Q: How can a nanobody grip a surface of mixed charged, polar and nonpolar groups, when each contact must displace water? The target is the bacterial transcription elongation factor GreA.

Target: MPQYLSEEGLEQCKQELEELKLKRQETAKRLEEAKALGDLSENQEYSSAREAQAFNEGKILELEQLLREATVIDKNHRSSVARIGSTIEVRANGKTQSFTIVGSEEANPATGKISNESPLGKSFLDRKAGDKVEVETPGGKVVYTIVTIK

Starting nanobody: QVQLVESGGGLVQPGGSLRLSCAASGFTGFFSRVKTMGWFRQAPGQGLEAVAAIDVRSGSTYYADSVKGRFTISRDNSKNTLYLQMNSLRAEDTAVYYCAADRGRGPLIEGAVDYWGQGTLVTVSS

A: Its side chains must complement that surface in shape and chemistry. All structures and outcomes here are computed, not measured. Numbering runs sequentially along each chain, target residues are labelled GreA, and the parent is the best design so far.

Q: What do Lys35→His in CDR1 and Arg105→Tyr in CDR3 do?

A: Predicted affinity is lower. Two positive charges give way to largely neutral rings, but neither design has a reliable pose to explain the loss.

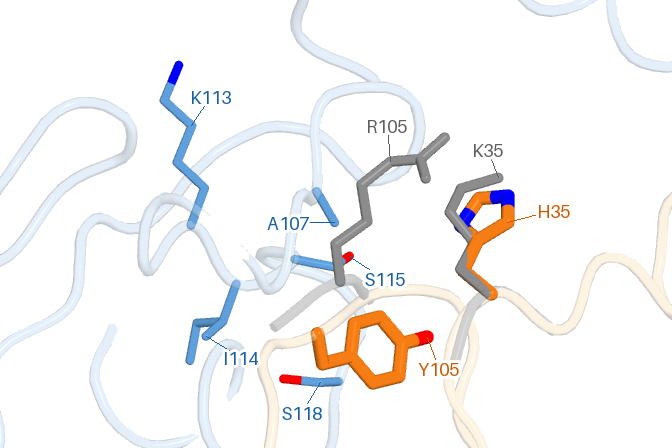
Lys35→His and Arg105→Tyr near GreA Ile114 and Ser115, with the parent overlaid on the variant's pose (old side chains gray, new orange, target blue). Each close-up shows one of several predicted models, with close polar atoms joined by dashes; the text follows the consensus of the predictions, so the two can differ.

Q: And Asp102→Ser with Gly104→Ala, in CDR3?

A: Predicted binding is essentially unchanged, so the parent stays. Both poses are too uncertain to interpret.

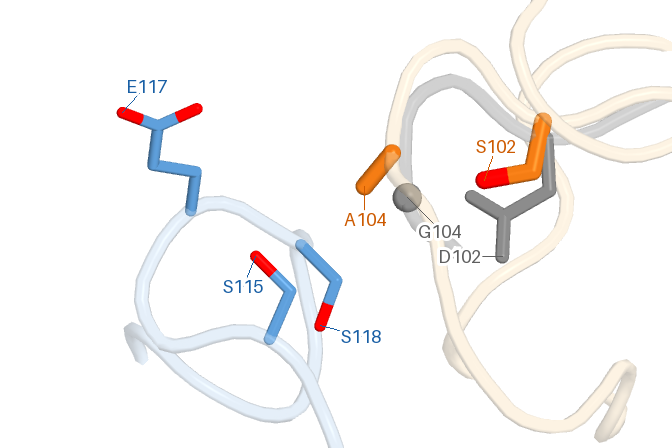
Asp102→Ser and Gly104→Ala near GreA Glu117, with the parent overlaid on the variant's pose.

Q: What about Asp102→Pro alone?

A: The calculation disfavors it. Proline may constrain the loop awkwardly, though no dependable pose shows this.

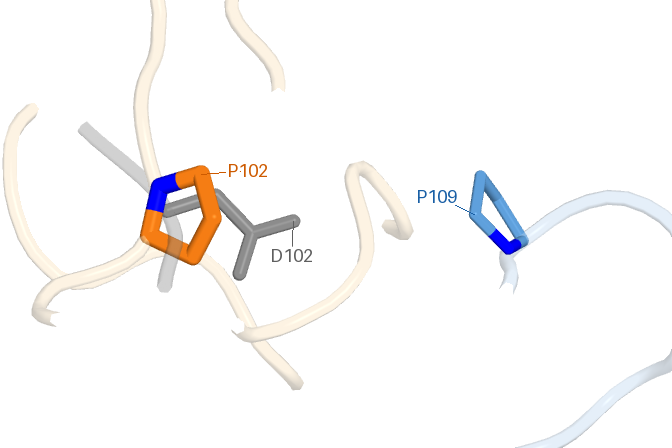
Asp102→Pro near GreA Pro109.

Q: How do Phe31→Gln in CDR1 and Asp114→His in CDR3 fare?

A: They give a better predicted binder, which becomes the parent. A defined pose emerges, with His114 lying against GreA Glu117 and Ser118 and hydrogen-bonding to that glutamate's backbone. Aspartate may have been repelled there. Gln31 makes no consistent contact, but this trial cannot separate the substitutions.

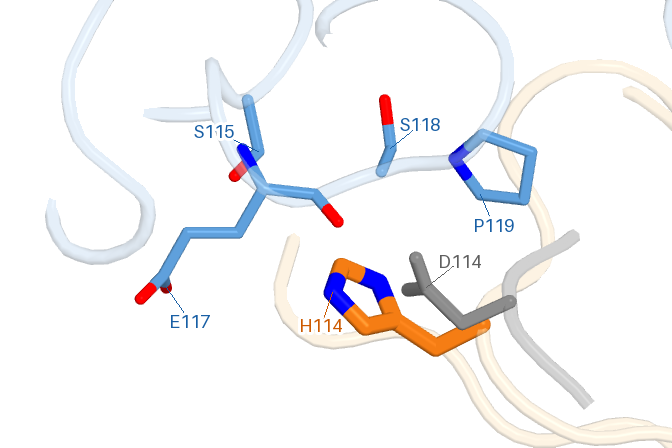
Asp114→His beside GreA Glu117 and Ser118.

Q: Next, Arg57→Lys in CDR2 with Gly104→Ala?

A: The pair is computed to be unfavorable. In the parent, Arg57 forms a salt bridge with GreA Glu62, and Gly104 grazes GreA Ser104, Ala107 and Pro109. Lysine keeps the charge, and the variant's uncertain pose leaves the cause open.

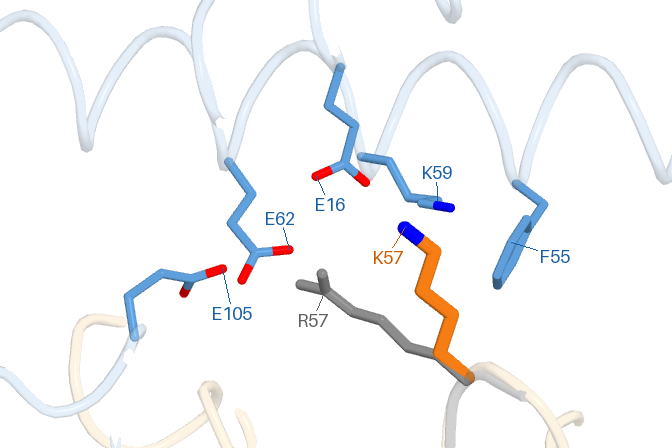
Arg57→Lys near GreA Glu62, overlaid on the parent's pose.

Q: What does Ala112→Phe in CDR3 do?

A: It yields a poorer predicted binder. Alanine rests against GreA Pro109, whereas the variant has no settled placement. Perhaps this parent's loop cannot accommodate the ring.

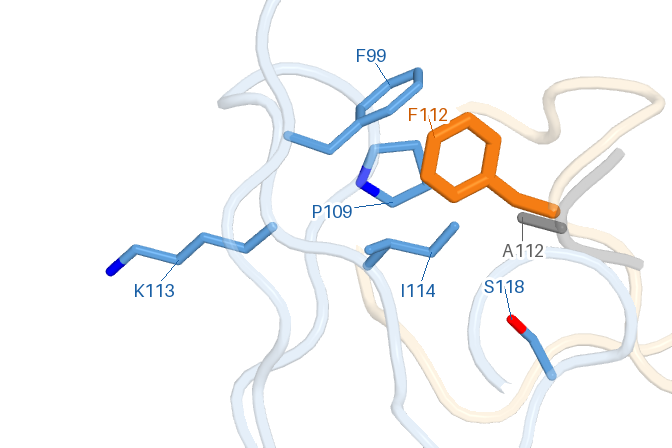
Ala112→Phe near GreA Phe99, Pro109 and Ile114.

Q: And Ser32→Thr in CDR1 with Gly104→Ala?

A: Predicted affinity drops. Ser32 sits against GreA Glu62, and each substitution adds a methyl group at the interface. Crowding is possible, but the new pose is unreliable.

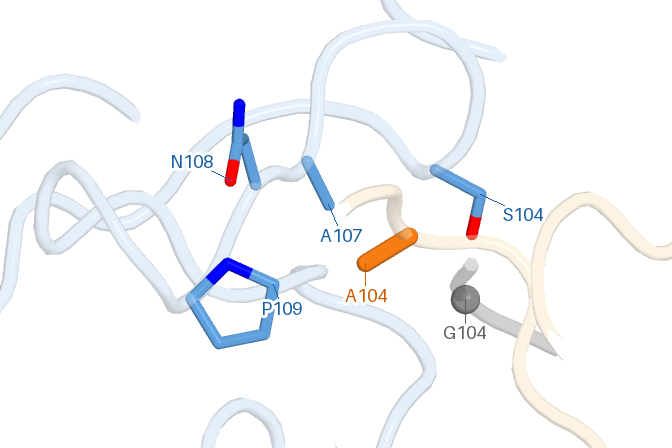
Gly104→Ala near GreA Ser104, Ala107 and Pro109.

Q: What about Arg103→Tyr with Gly104→Gln, in CDR3?

A: The calculation favors them, and both carry forward. Arginine's salt bridge to GreA Glu117 gives way to a glancing tyrosine contact. Gln104 reaches GreA Ala107, Pro109, Ile114 and Ser115, hydrogen-bonding to the serine's backbone. Elsewhere, binder Arg33 gains a hydrogen bond to GreA Gln3.

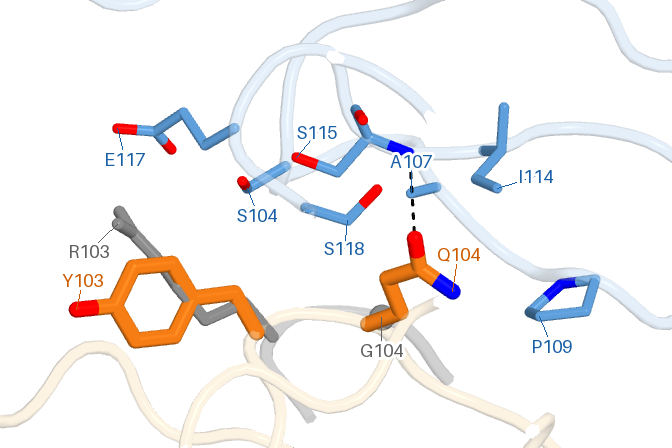
Arg103→Tyr and Gly104→Gln near GreA Ser115 and Glu117.

Q: What happens on reverting just Gln104→Gly?

A: Predicted affinity hardly moves, and the parent keeps Gln104. Glycine gives up the hydrogen bond and most of the packing, while binder Ala112 regains contact with GreA Pro109. This suggests that Arg103→Tyr supplies the preceding gain, despite its sparse contacts.

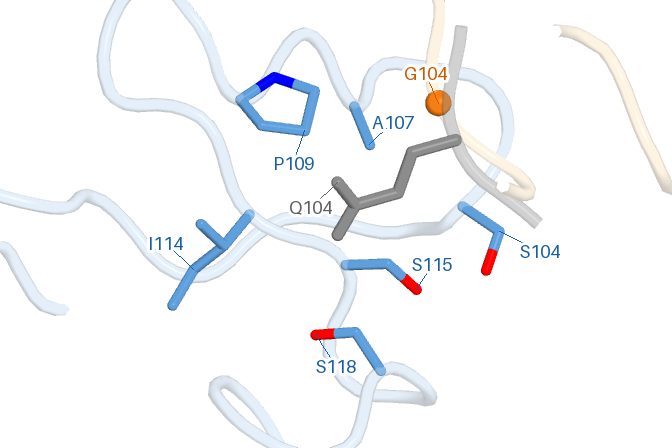
Gln104→Gly near GreA Ala107, Pro109 and Ser115.

Q: How about Tyr103→Leu with Gly111→Leu, also in CDR3?

A: Predicted affinity is higher, making this the parent. Leu103 settles against GreA Glu117. Position 111 trades a backbone hydrogen bond with GreA Leu120 for nonpolar contact with GreA Val142, which suits leucine. The pose also shifts, pairing binder Arg105 with GreA Glu62, so the benefit may be distributed.

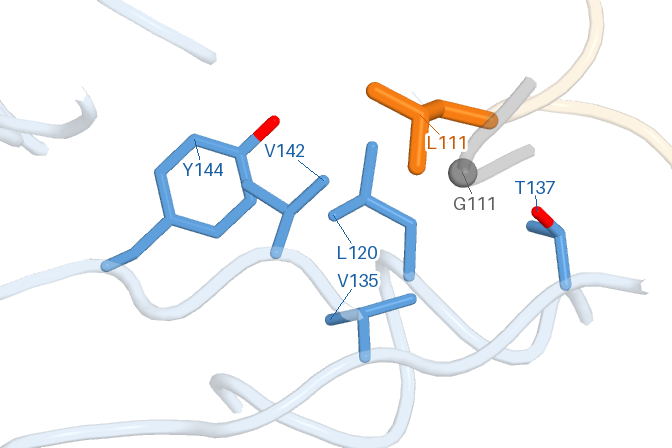
Gly111→Leu near GreA Leu120 and Val142.

Q: What does Ala112→Phe do in this parent?

A: It is computed to be favorable and is kept. Where alanine meets only GreA Pro109, the ring nestles among GreA Phe99, Pro109, Ile114 and Leu120, a hydrophobic cluster. The shifted pose plausibly makes room for this previously disfavored substitution.

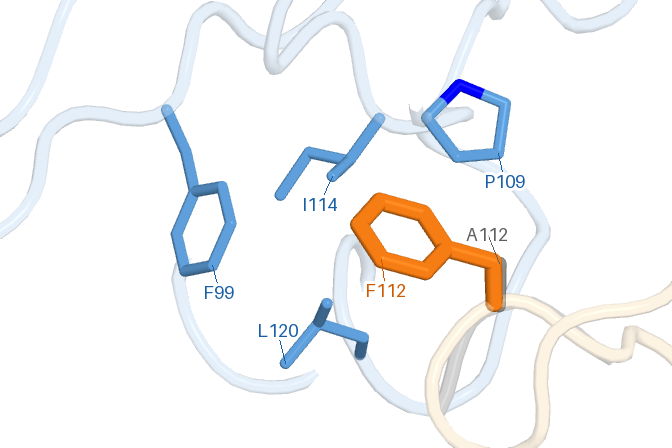
Ala112→Phe among GreA Phe99, Pro109, Ile114 and Leu120.

Q: And Phe112→Trp?

A: The result is a much poorer predicted binder, without a trustworthy pose. The larger indole may not fit the space that phenylalanine occupies.

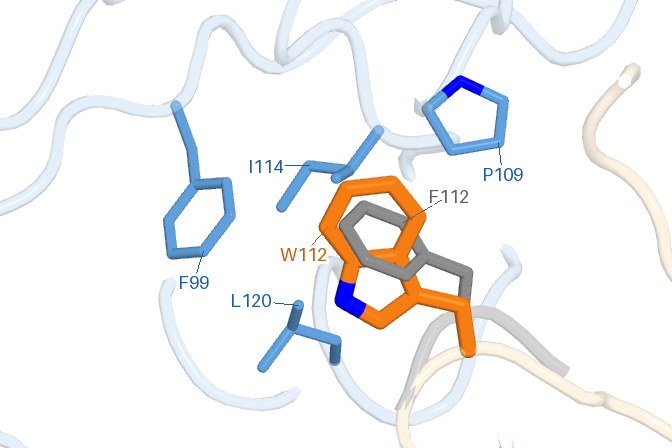
Phe112→Trp near GreA Phe99, Pro109, Ile114 and Leu120.

Q: What about Arg33→Gln with Lys35→His, in CDR1?

A: The calculation strongly disfavors them. In the parent, Arg33 forms a salt bridge with GreA Glu117, and Lys35 with GreA Glu62 and Glu105. The variant's pose is uncertain, but losing these charge pairs is a likely cause, with neither substitution individually to blame.

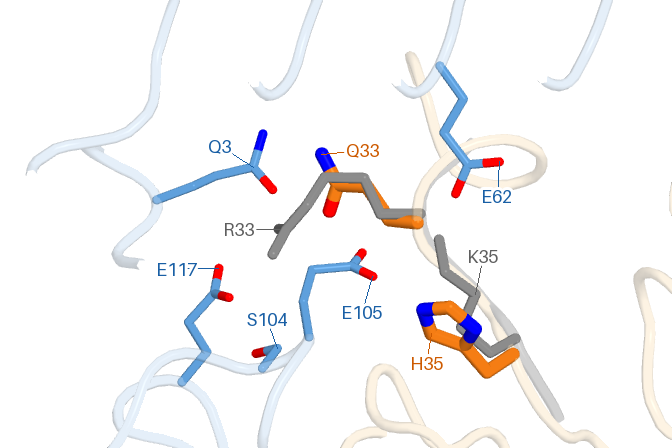
Arg33→Gln and Lys35→His near GreA Glu62, Glu105 and Glu117, overlaid on the parent's pose.

Q: How do Gln31→Thr and Phe112→Thr fare?

A: Predicted affinity is lower. Thr31 makes fuller contact with GreA Gln65, but binder Thr112 reaches only GreA Pro109. A small polar side chain probably leaves the hydrophobic cluster underfilled.

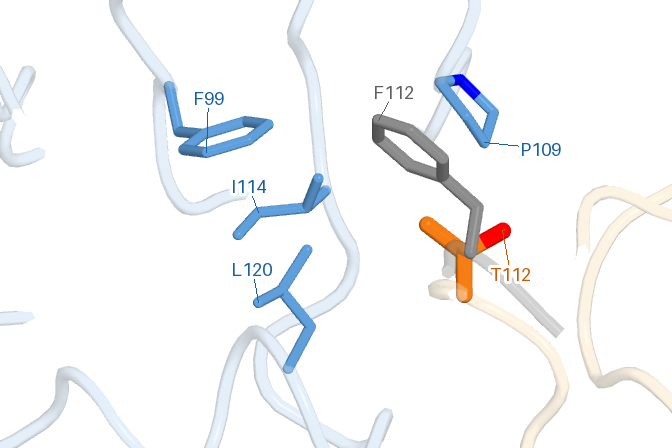
Phe112→Thr near GreA Phe99, Pro109, Ile114 and Leu120.

Q: And Arg57→Thr?

A: It is computed to be about neutral, so Arg57 stays. Arginine now only skims the helix carrying GreA Phe55 and Glu62, while threonine leans on that phenylalanine. Neither contact appears decisive.

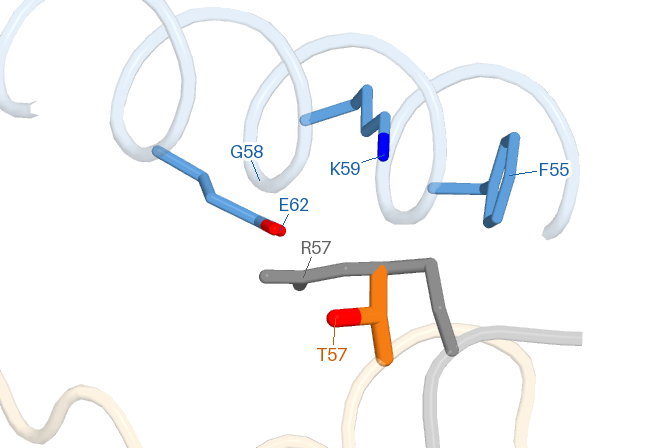
Arg57→Thr beside GreA Phe55 and Glu62.

Q: What of Gln104→Tyr with Leu111→Thr?

A: Predicted affinity is far lower. Tyr104 adds contact with GreA Pro109, and binder Thr111 still meets GreA Val142. However, binder Glu110 and His114 lose hydrogen bonds to GreA Gly139 and Ser115, respectively. The pair may unsettle the surrounding loop.

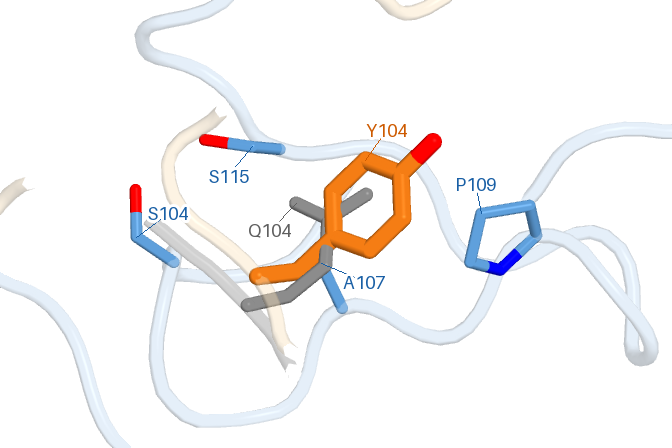
Gln104→Tyr near GreA Ala107 and Pro109.

Q: Which design comes out best overall?

A: The one carrying Phe31→Gln, Arg103→Leu, Gly104→Gln, Gly111→Leu, Ala112→Phe and Asp114→His. It is a far better predicted binder than the start, with moderate confidence in its interface.

Final nanobody: QVQLVESGGGLVQPGGSLRLSCAASGFTGFQSRVKTMGWFRQAPGQGLEAVAAIDVRSGSTYYADSVKGRFTISRDNSKNTLYLQMNSLRAEDTAVYYCAADLQRGPLIELFVHYWGQGTLVTVSS

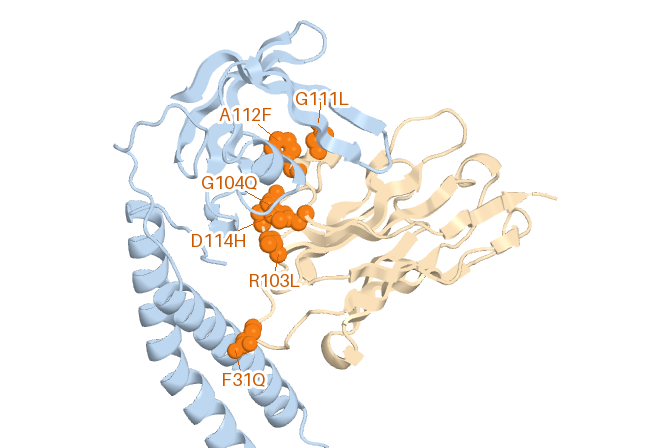
The final complex, with GreA pale blue, the nanobody pale orange and substituted side chains as orange spheres.

Q: So what does GreA want from a binder?

A: The predictions favor a nonpolar CDR3 patch supported by polar contacts. Phe112 fills the hydrophobic cluster, but helps only in the parent carrying Leu103 and Leu111. His114 and Glu110 supply hydrogen bonds, while positive Arg33 and Lys35 pair with the target's glutamates. Framework Leu48, Tyr98 and Trp116 cover GreA Pro138, though no trial tests them.

Binder position 57 tolerates threonine, and 104 glycine. The calculations argue against tryptophan or probably threonine at 112, removing both CDR1 charges, and combining Tyr104 with Thr111.